The binder covers a patch of the target, cysteine dioxygenase from Moumouvirus, that is built mostly of loops. A stretch rich in proline and aromatic residues near the C-terminus runs through the patch, joined by a histidine-bearing loop and a turn with both charged and polar side chains. The binder is a helical miniprotein of 78 residues. All structures and binding outcomes described here are computed, and none is measured.

Target sequence: MNTLDKLIDKLEKNFIKETDIINFIDIFREYNGDDWVSFVQFNGKYNKVLIKRTEYFELYLIFWNENQKSDIHDHPHQGCLMKILSGELQEQEYINLNGEIKPGHSNILKKDNIVYKSGNEILHQIFSPQKSVSMHLYSPPFYEYQKY

Starting binder sequence: MSREERRERARRAAREATRAFFRIEEIAEEKGYLNPDAPVKGKASREELLNARKKARREQDPEKWLALAEEVLRLLEQ

Modelled complex:
Amino acid sequence: MNTLDKLIDKLEKNFIKETDIINFIDIFREYNGDDWVSFVQFNGKYNKVLIKRTEYFELYLIFWNENQKSDIHDHPHQGCLMKILSGELQEQEYINLNGEIKPGHSNILKKDNIVYKSGNEILHQIFSPQKSVSMHLYSPPFYEYQKY
Amino acid sequence: MSREERRERARRAAREATRAFFRIEEIAEEKGYLNPDAPVKGKASREELLNARKKARREQDPEKWLALAEEVLRLLEQ
């Protein structure tokens, strides 16, 4: 599957039947296109670019400059998929015990790796040691994540 | 209620809340709530509306999310 439009069409068709996006990992894996390049923004902050919002989900690209770090944050209840399209990211998980946050697993995420997160029990912080690009699927749409 | 019935209700609630949020964003923009430099054209204050909207956008439970979205619409439409 070599275009974002084909990916979006397939995601929409599958969301009619199912709301938990963990079941869409294989669809997210099938995207191997390069049309994300037309959205590139490396303008001094990490850039979150909305590609599509539907009544089921939001699809974003995030462009990470070297040495950028996200907040420690949660995710919407139907889930988040993150796929590395270029570069490398480091993920630090945090366990949230009723607002008390303790470090969890650490992961190195390379091109084509996919991560799933849901809700506010397992949080993460992303660090980009080099310019990187990730694609993000969030459901439901309009969710504003909580920083920790 | 069965587990499948609860999942179906949650799915419907999430879709309804999403549709409500498309309207919320349109009306809030039209009435100046989303531009801090514009005058607000609604009865609810900017603070009251934006706080209600923020609370709704952070809700994890789909049925609670729908209820909060409907409250934001009531504030916008009063």

In the starting model, binder helix 1 lies across target E55, P141 and F142, and helix 2 meets target E144 and Q146. The following loop and helix 3 reach target H75, H77, P140 and Y143. Each step makes one mutation in the running best, which is initially the starting binder.

Step 1 makes E59K in the binder loop, where the glutamate only grazes target H77 and Y143. The prediction places the variant far below the running best, and it is dropped. No reliable bound arrangement emerges. Such faint contacts do not explain the loss, although reversing the charge may disturb the loop or its electrostatic fit to the target.

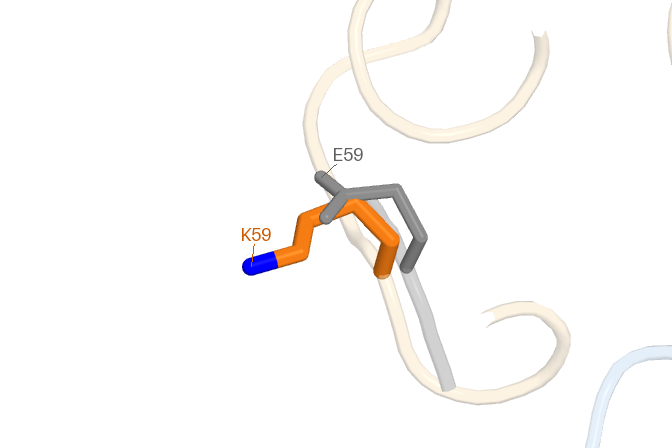
Close-up of E59K, with the old side chain gray and the new one orange; target residues, blue in these views, are too distant to be drawn here. Here and below, any dashes link polar atoms that lie close in one sampled model; only those that persist from model to model count as bonds in the text.

Step 2 makes F22M in helix 1, where the phenylalanine rests against target R53, T54, E55 and F142. This mutation yields a looser predicted binder and is discarded. The model cannot place the variant with confidence. Methionine is hydrophobic but flexible, and probably cannot supply the flat, rigid face that a phenyl ring presents to these residues.

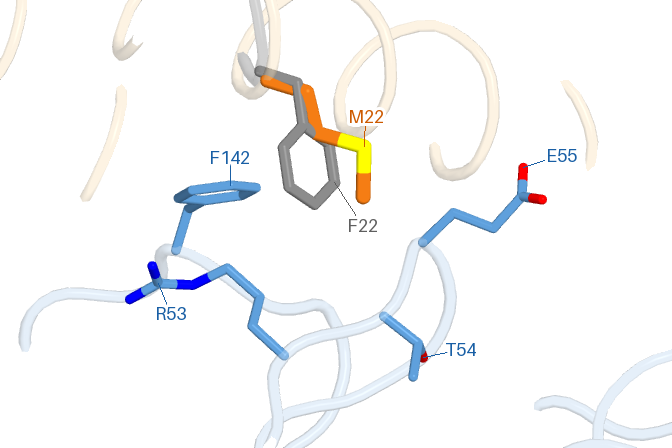
F22M with target R53, T54, E55 and F142.

Step 3 makes F22S, replacing the same ring that lies on target R53, T54, E55 and F142. The modelled interface is much less stable, so F22 stays. Again the binder finds no dependable position. A small, polar serine presumably leaves most of the ring's space empty.

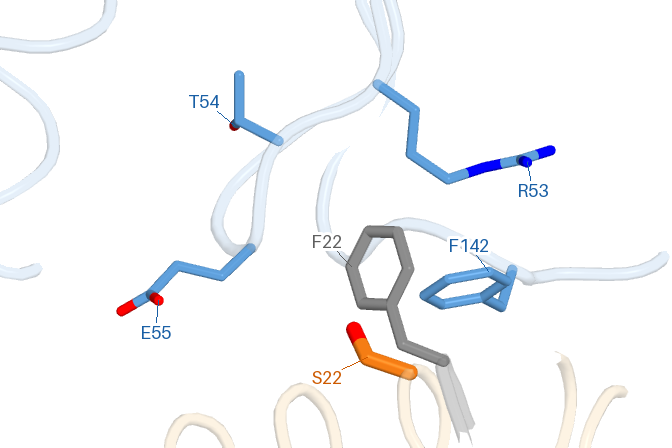
F22S with target R53, T54, E55 and F142.

Step 4 makes Q60E in the binder loop. The glutamine hydrogen-bonds to target Y143 and to the backbone of H75 and H77, while its own backbone bonds to H77. Against the running best, the computed result is far worse, and the mutation is rejected. The bound geometry is uncertain. Glutamate has almost the same shape but lacks the amide hydrogen-bond donor, and it would bring a negative charge near target D74. Either could account for the loss.

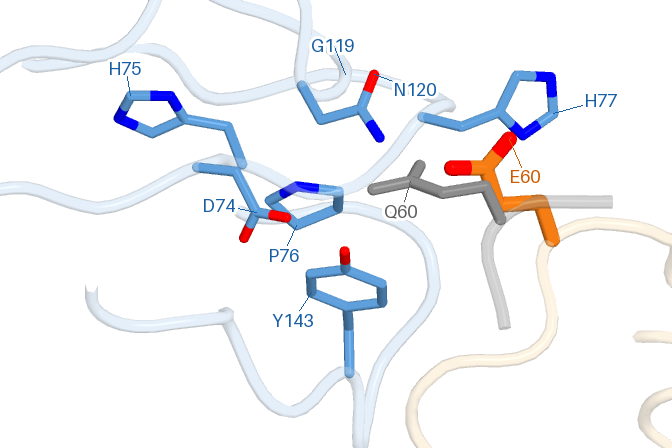
Q60E with target D74, H75, P76, H77, G119, N120 and Y143.

Step 5 makes A14S in helix 1, where the alanine just brushes target Q78. After this mutation the binder is predicted to bind much more tightly, and the variant becomes the running best. S14 forms a hydrogen bond with Q78. The added hydroxyl likely turns a marginal contact into a specific one while demanding very little extra room.

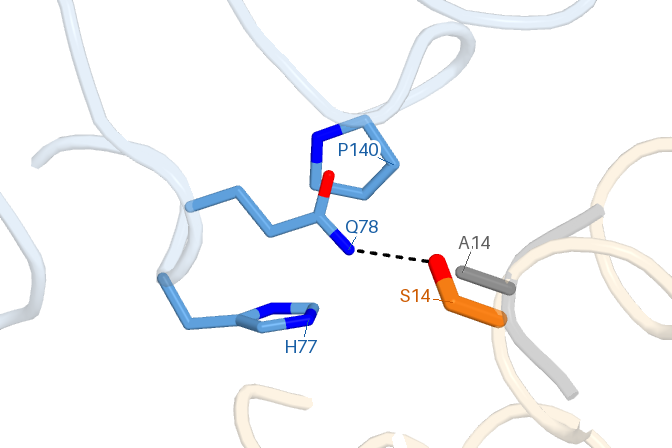
A14S with target H77, Q78 and P140.

Step 6 makes Q60H. In the running best, Q60 retains its hydrogen bonds to target H75, H77 and Y143 and lies against G119 and Y143. Of the two designs, the better predicted binder is the running best, which is retained. H60 hydrogen-bonds to target D74 and Y143 and contacts H77 and N120, but the bonds to H75 and H77 are gone. The new interactions apparently do not make up for them.

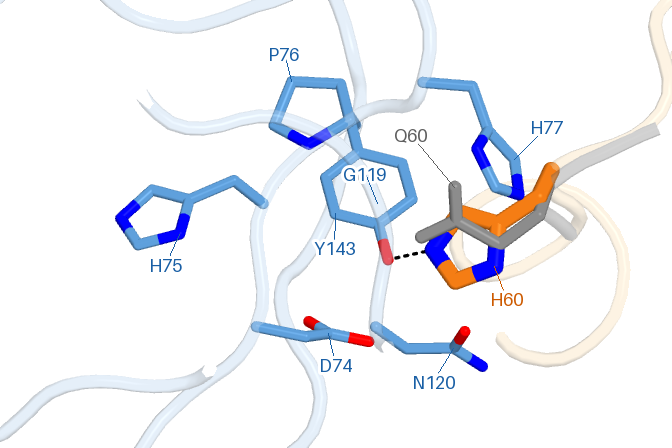
Q60H with target D74, H75, P76, H77, G119, N120 and Y143.

Step 7 makes K54R in helix 2, where the lysine makes only glancing contact with target E144. The prediction puts the variant level with the running best, and it is not adopted. R54 is just as loosely associated with E144, and binder R58 loses its hydrogen bond to target Q146. Exchanging one long cation for another seems to matter little here.

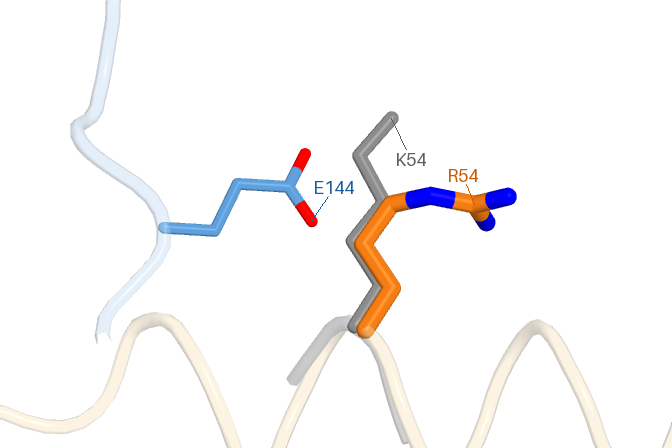
K54R with target E144.

Step 8 makes F21N in helix 1, where the ring leans on target F142. The mutation gives a weaker binder in the model and is set aside. N21 still touches F142, but binder R57 and R58 both lose salt bridges to target E144. R57 now contacts F142 and sits near the like charge of target R53. The large ring may therefore help both by covering F142 and by keeping neighbouring side chains in position.

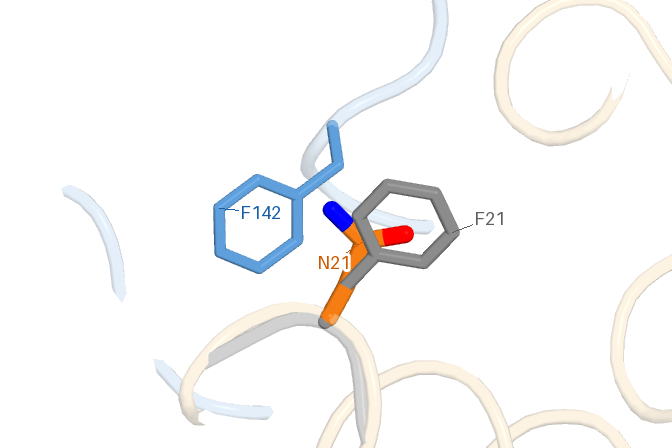
F21N with target F142.

Step 9 makes R11E in helix 1. The arginine touches target T19 in the starting model but has no persistent partner in the running best. The resulting interface is predicted to be less stable, and R11 is kept. E11 makes only a faint contact with T19, which does not explain the decline. Repulsion from nearby target E18 is one possibility.

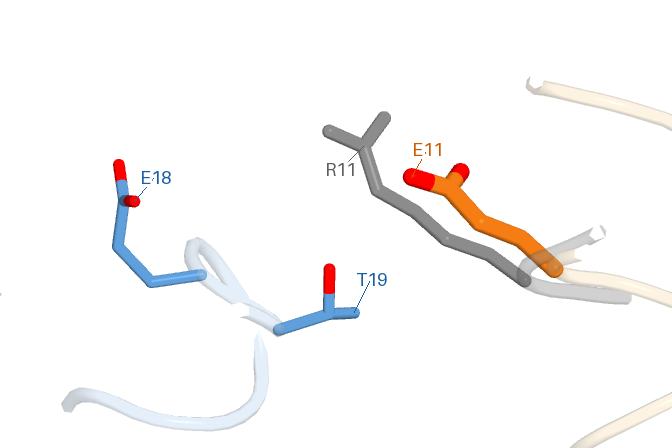
R11E with target E18 and T19.

Step 10 makes T18Y in helix 1, where the threonine nestles against target E55, P141 and F142. The computed comparison with the running best is strongly unfavorable, and the mutation goes no further. No well-defined complex is obtained. Tyrosine is probably too large for a site that threonine already fills, and would hold the helix away from the target.

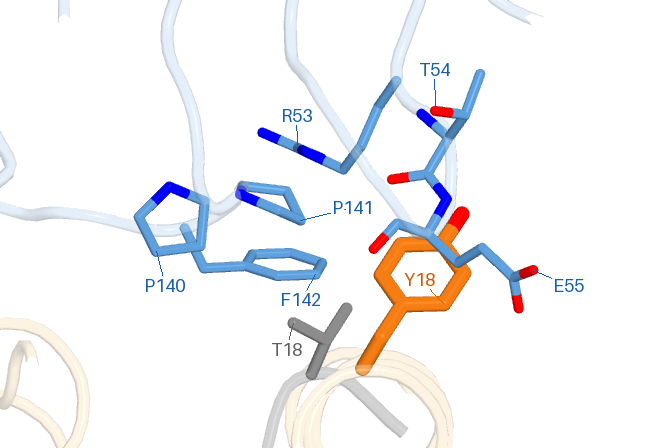
T18Y with target R53, T54, E55, P140, P141 and F142.

Step 11 makes Q60Y, replacing the glutamine that hydrogen-bonds to target H75, H77 and Y143. The variant is expected to bind about as well as before, so Q60 remains. Y60 keeps the bond from its own backbone to H77, hydrogen-bonds to target D74, Y143 and the backbone of N120, and lies against H77, G119, N120 and Y143. Like histidine, it gives up the side-chain bonds to the backbone of H75 and H77, but its wider network plausibly compensates where histidine's does not.

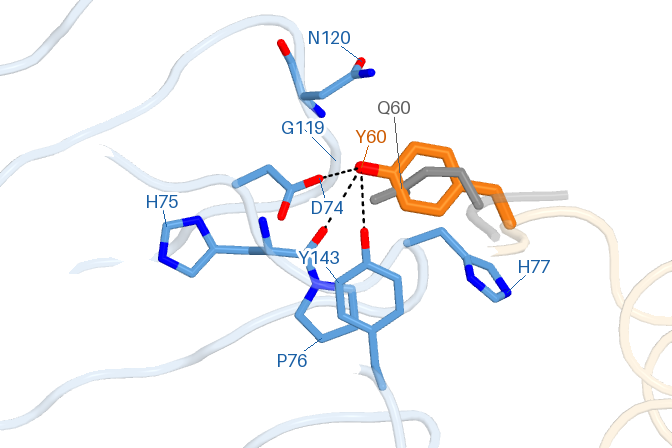
Q60Y with target D74, H75, P76, H77, G119, N120 and Y143.

Step 12 makes F22W at the ring seated on target R53, T54, E55 and F142. Between this variant and the running best, the prediction favors the running best, and F22 is retained. W22 still contacts R53, T54 and F142 but no longer E55. Together with the methionine and serine results, this suggests that the site selects for the size and shape of a phenyl ring, and that aromatic character alone is insufficient.

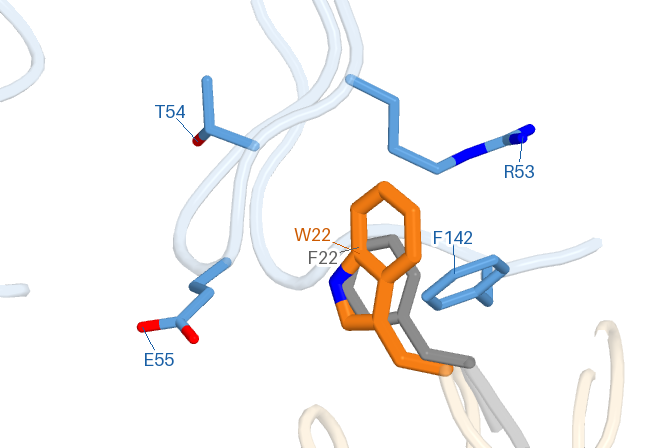
F22W with target R53, T54, E55 and F142.

Step 13 makes W65R in helix 3, where the indole rests on target P140. The prediction places the variant above the running best, and it is carried forward alongside A14S. R65 hydrogen-bonds to the backbone of target P141. Binder R57 also gains contact with target F142, while R58 packs less against E144. A long hydrogen-bond donor that reaches a backbone carbonyl appears to suit this spot better than a ring lying on proline.

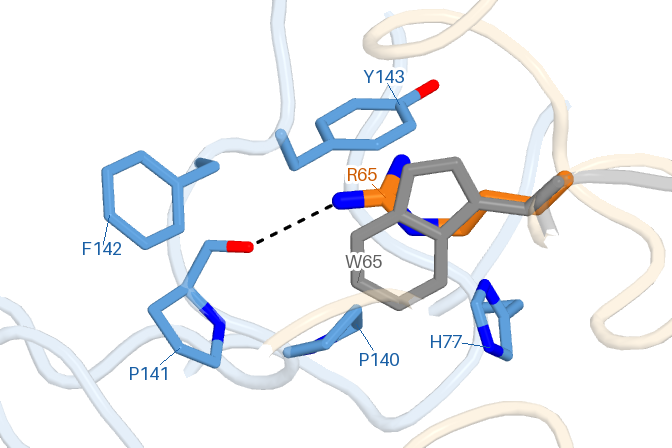
W65R with target H77, P140, P141, F142 and Y143.

Step 14 makes K54R again, now in a running best whose lysine lies against target E144. The mutation yields a binder of equivalent predicted strength and is not retained. R54 forms a salt bridge with E144, and binder R58 regains packing there. However, binder R57 loses its hydrogen bond to the backbone of target F142, and R58 loses packing on Q146. The gains and losses may cancel, and in both backgrounds either cation serves.

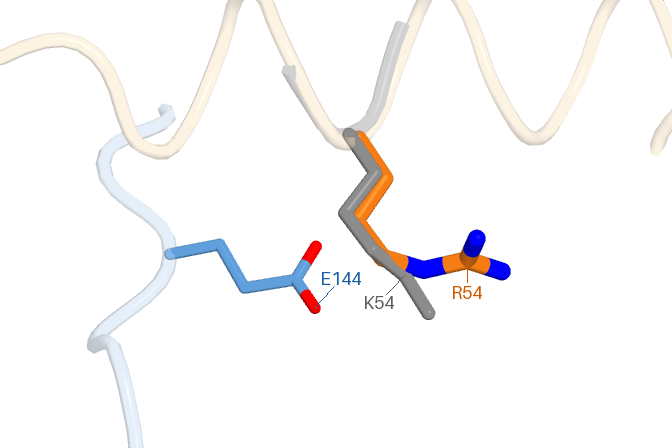
K54R with target E144.

Step 15 makes R7K in helix 1, where the arginine has no lasting contact with the target. The modelled interface is about as stable as before, and R7 stays. K7 likewise finds no partner, so the neutral outcome is consistent with a charge-preserving change outside the interface.

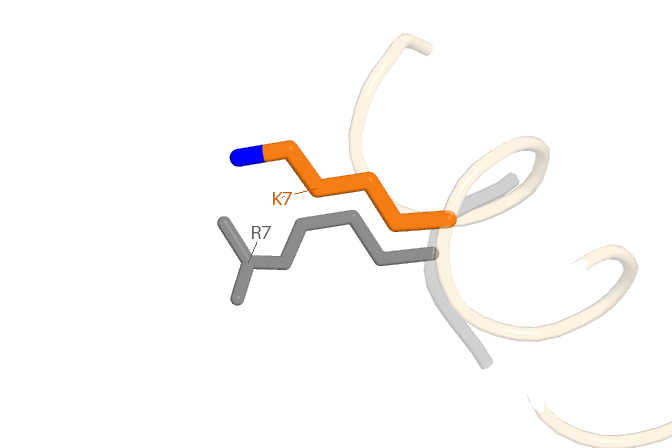
R7K, with no target residue near enough to be drawn.

Step 16 makes E29R in helix 1, at a glutamate that also lacks a stable target contact. The computed result matches the running best, which is left unchanged. R29 does not engage the target, and binder R57 loses its salt bridge to target E144. Neither that loss nor the charge reversal appears to carry a net cost in this variant.

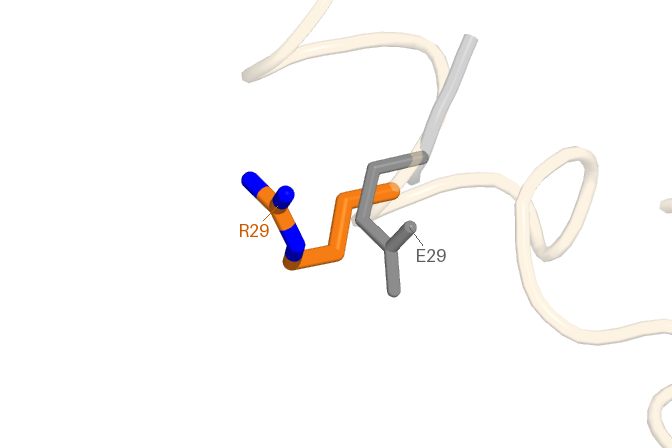
E29R, with no target residue near enough to be drawn.

The best design overall is A14S+W65R. It is predicted to bind far better than the starting binder, and its interface is modelled with confidence.

Final binder sequence: MSREERRERARRASREATRAFFRIEEIAEEKGYLNPDAPVKGKASREELLNARKKARREQDPEKRLALAEEVLRLLEQ

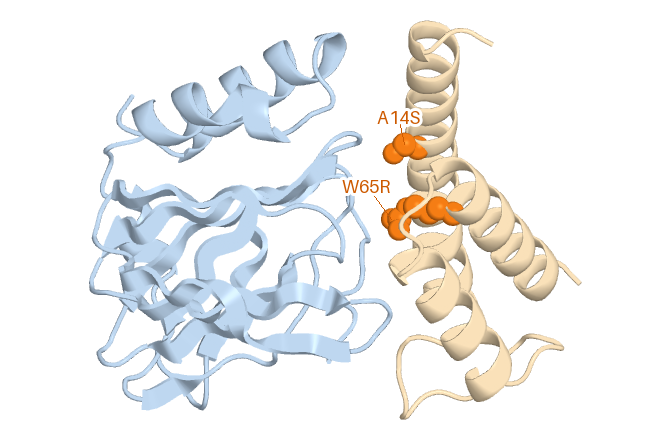
The whole final complex, with the target pale blue, the binder pale orange and the side chains that differ from the start shown as orange spheres.

For this target, the predictions favor a closely fitted cluster around target F142, supported by hydrogen bonds on its flanks. The cluster needs a compact residue such as threonine at binder position 18 and phenylalanines at 21 and 22. Beside it, the models favor a small hydroxyl at 14 for target Q78 and an arginine at 65 for the backbone of target P141. Position 60 suits a neutral residue that bonds extensively with the target's histidine loop and Y143, and glutamine and tyrosine serve about equally.

Binder R19 pairs with target E55, R57 and R58 engage target E144, and P62 rests on target H77, although none of these is tested by mutation. Position 54 accepts lysine or arginine, and the mutations tried at 7 and 29 make little difference. The predictions argue against a bulky ring at 18, a smaller, more flexible or larger side chain at 22, asparagine at 21, and glutamate or histidine at 60. They also disfavor reversing the charge at 11 or 59, even though those residues make little direct contact with the target.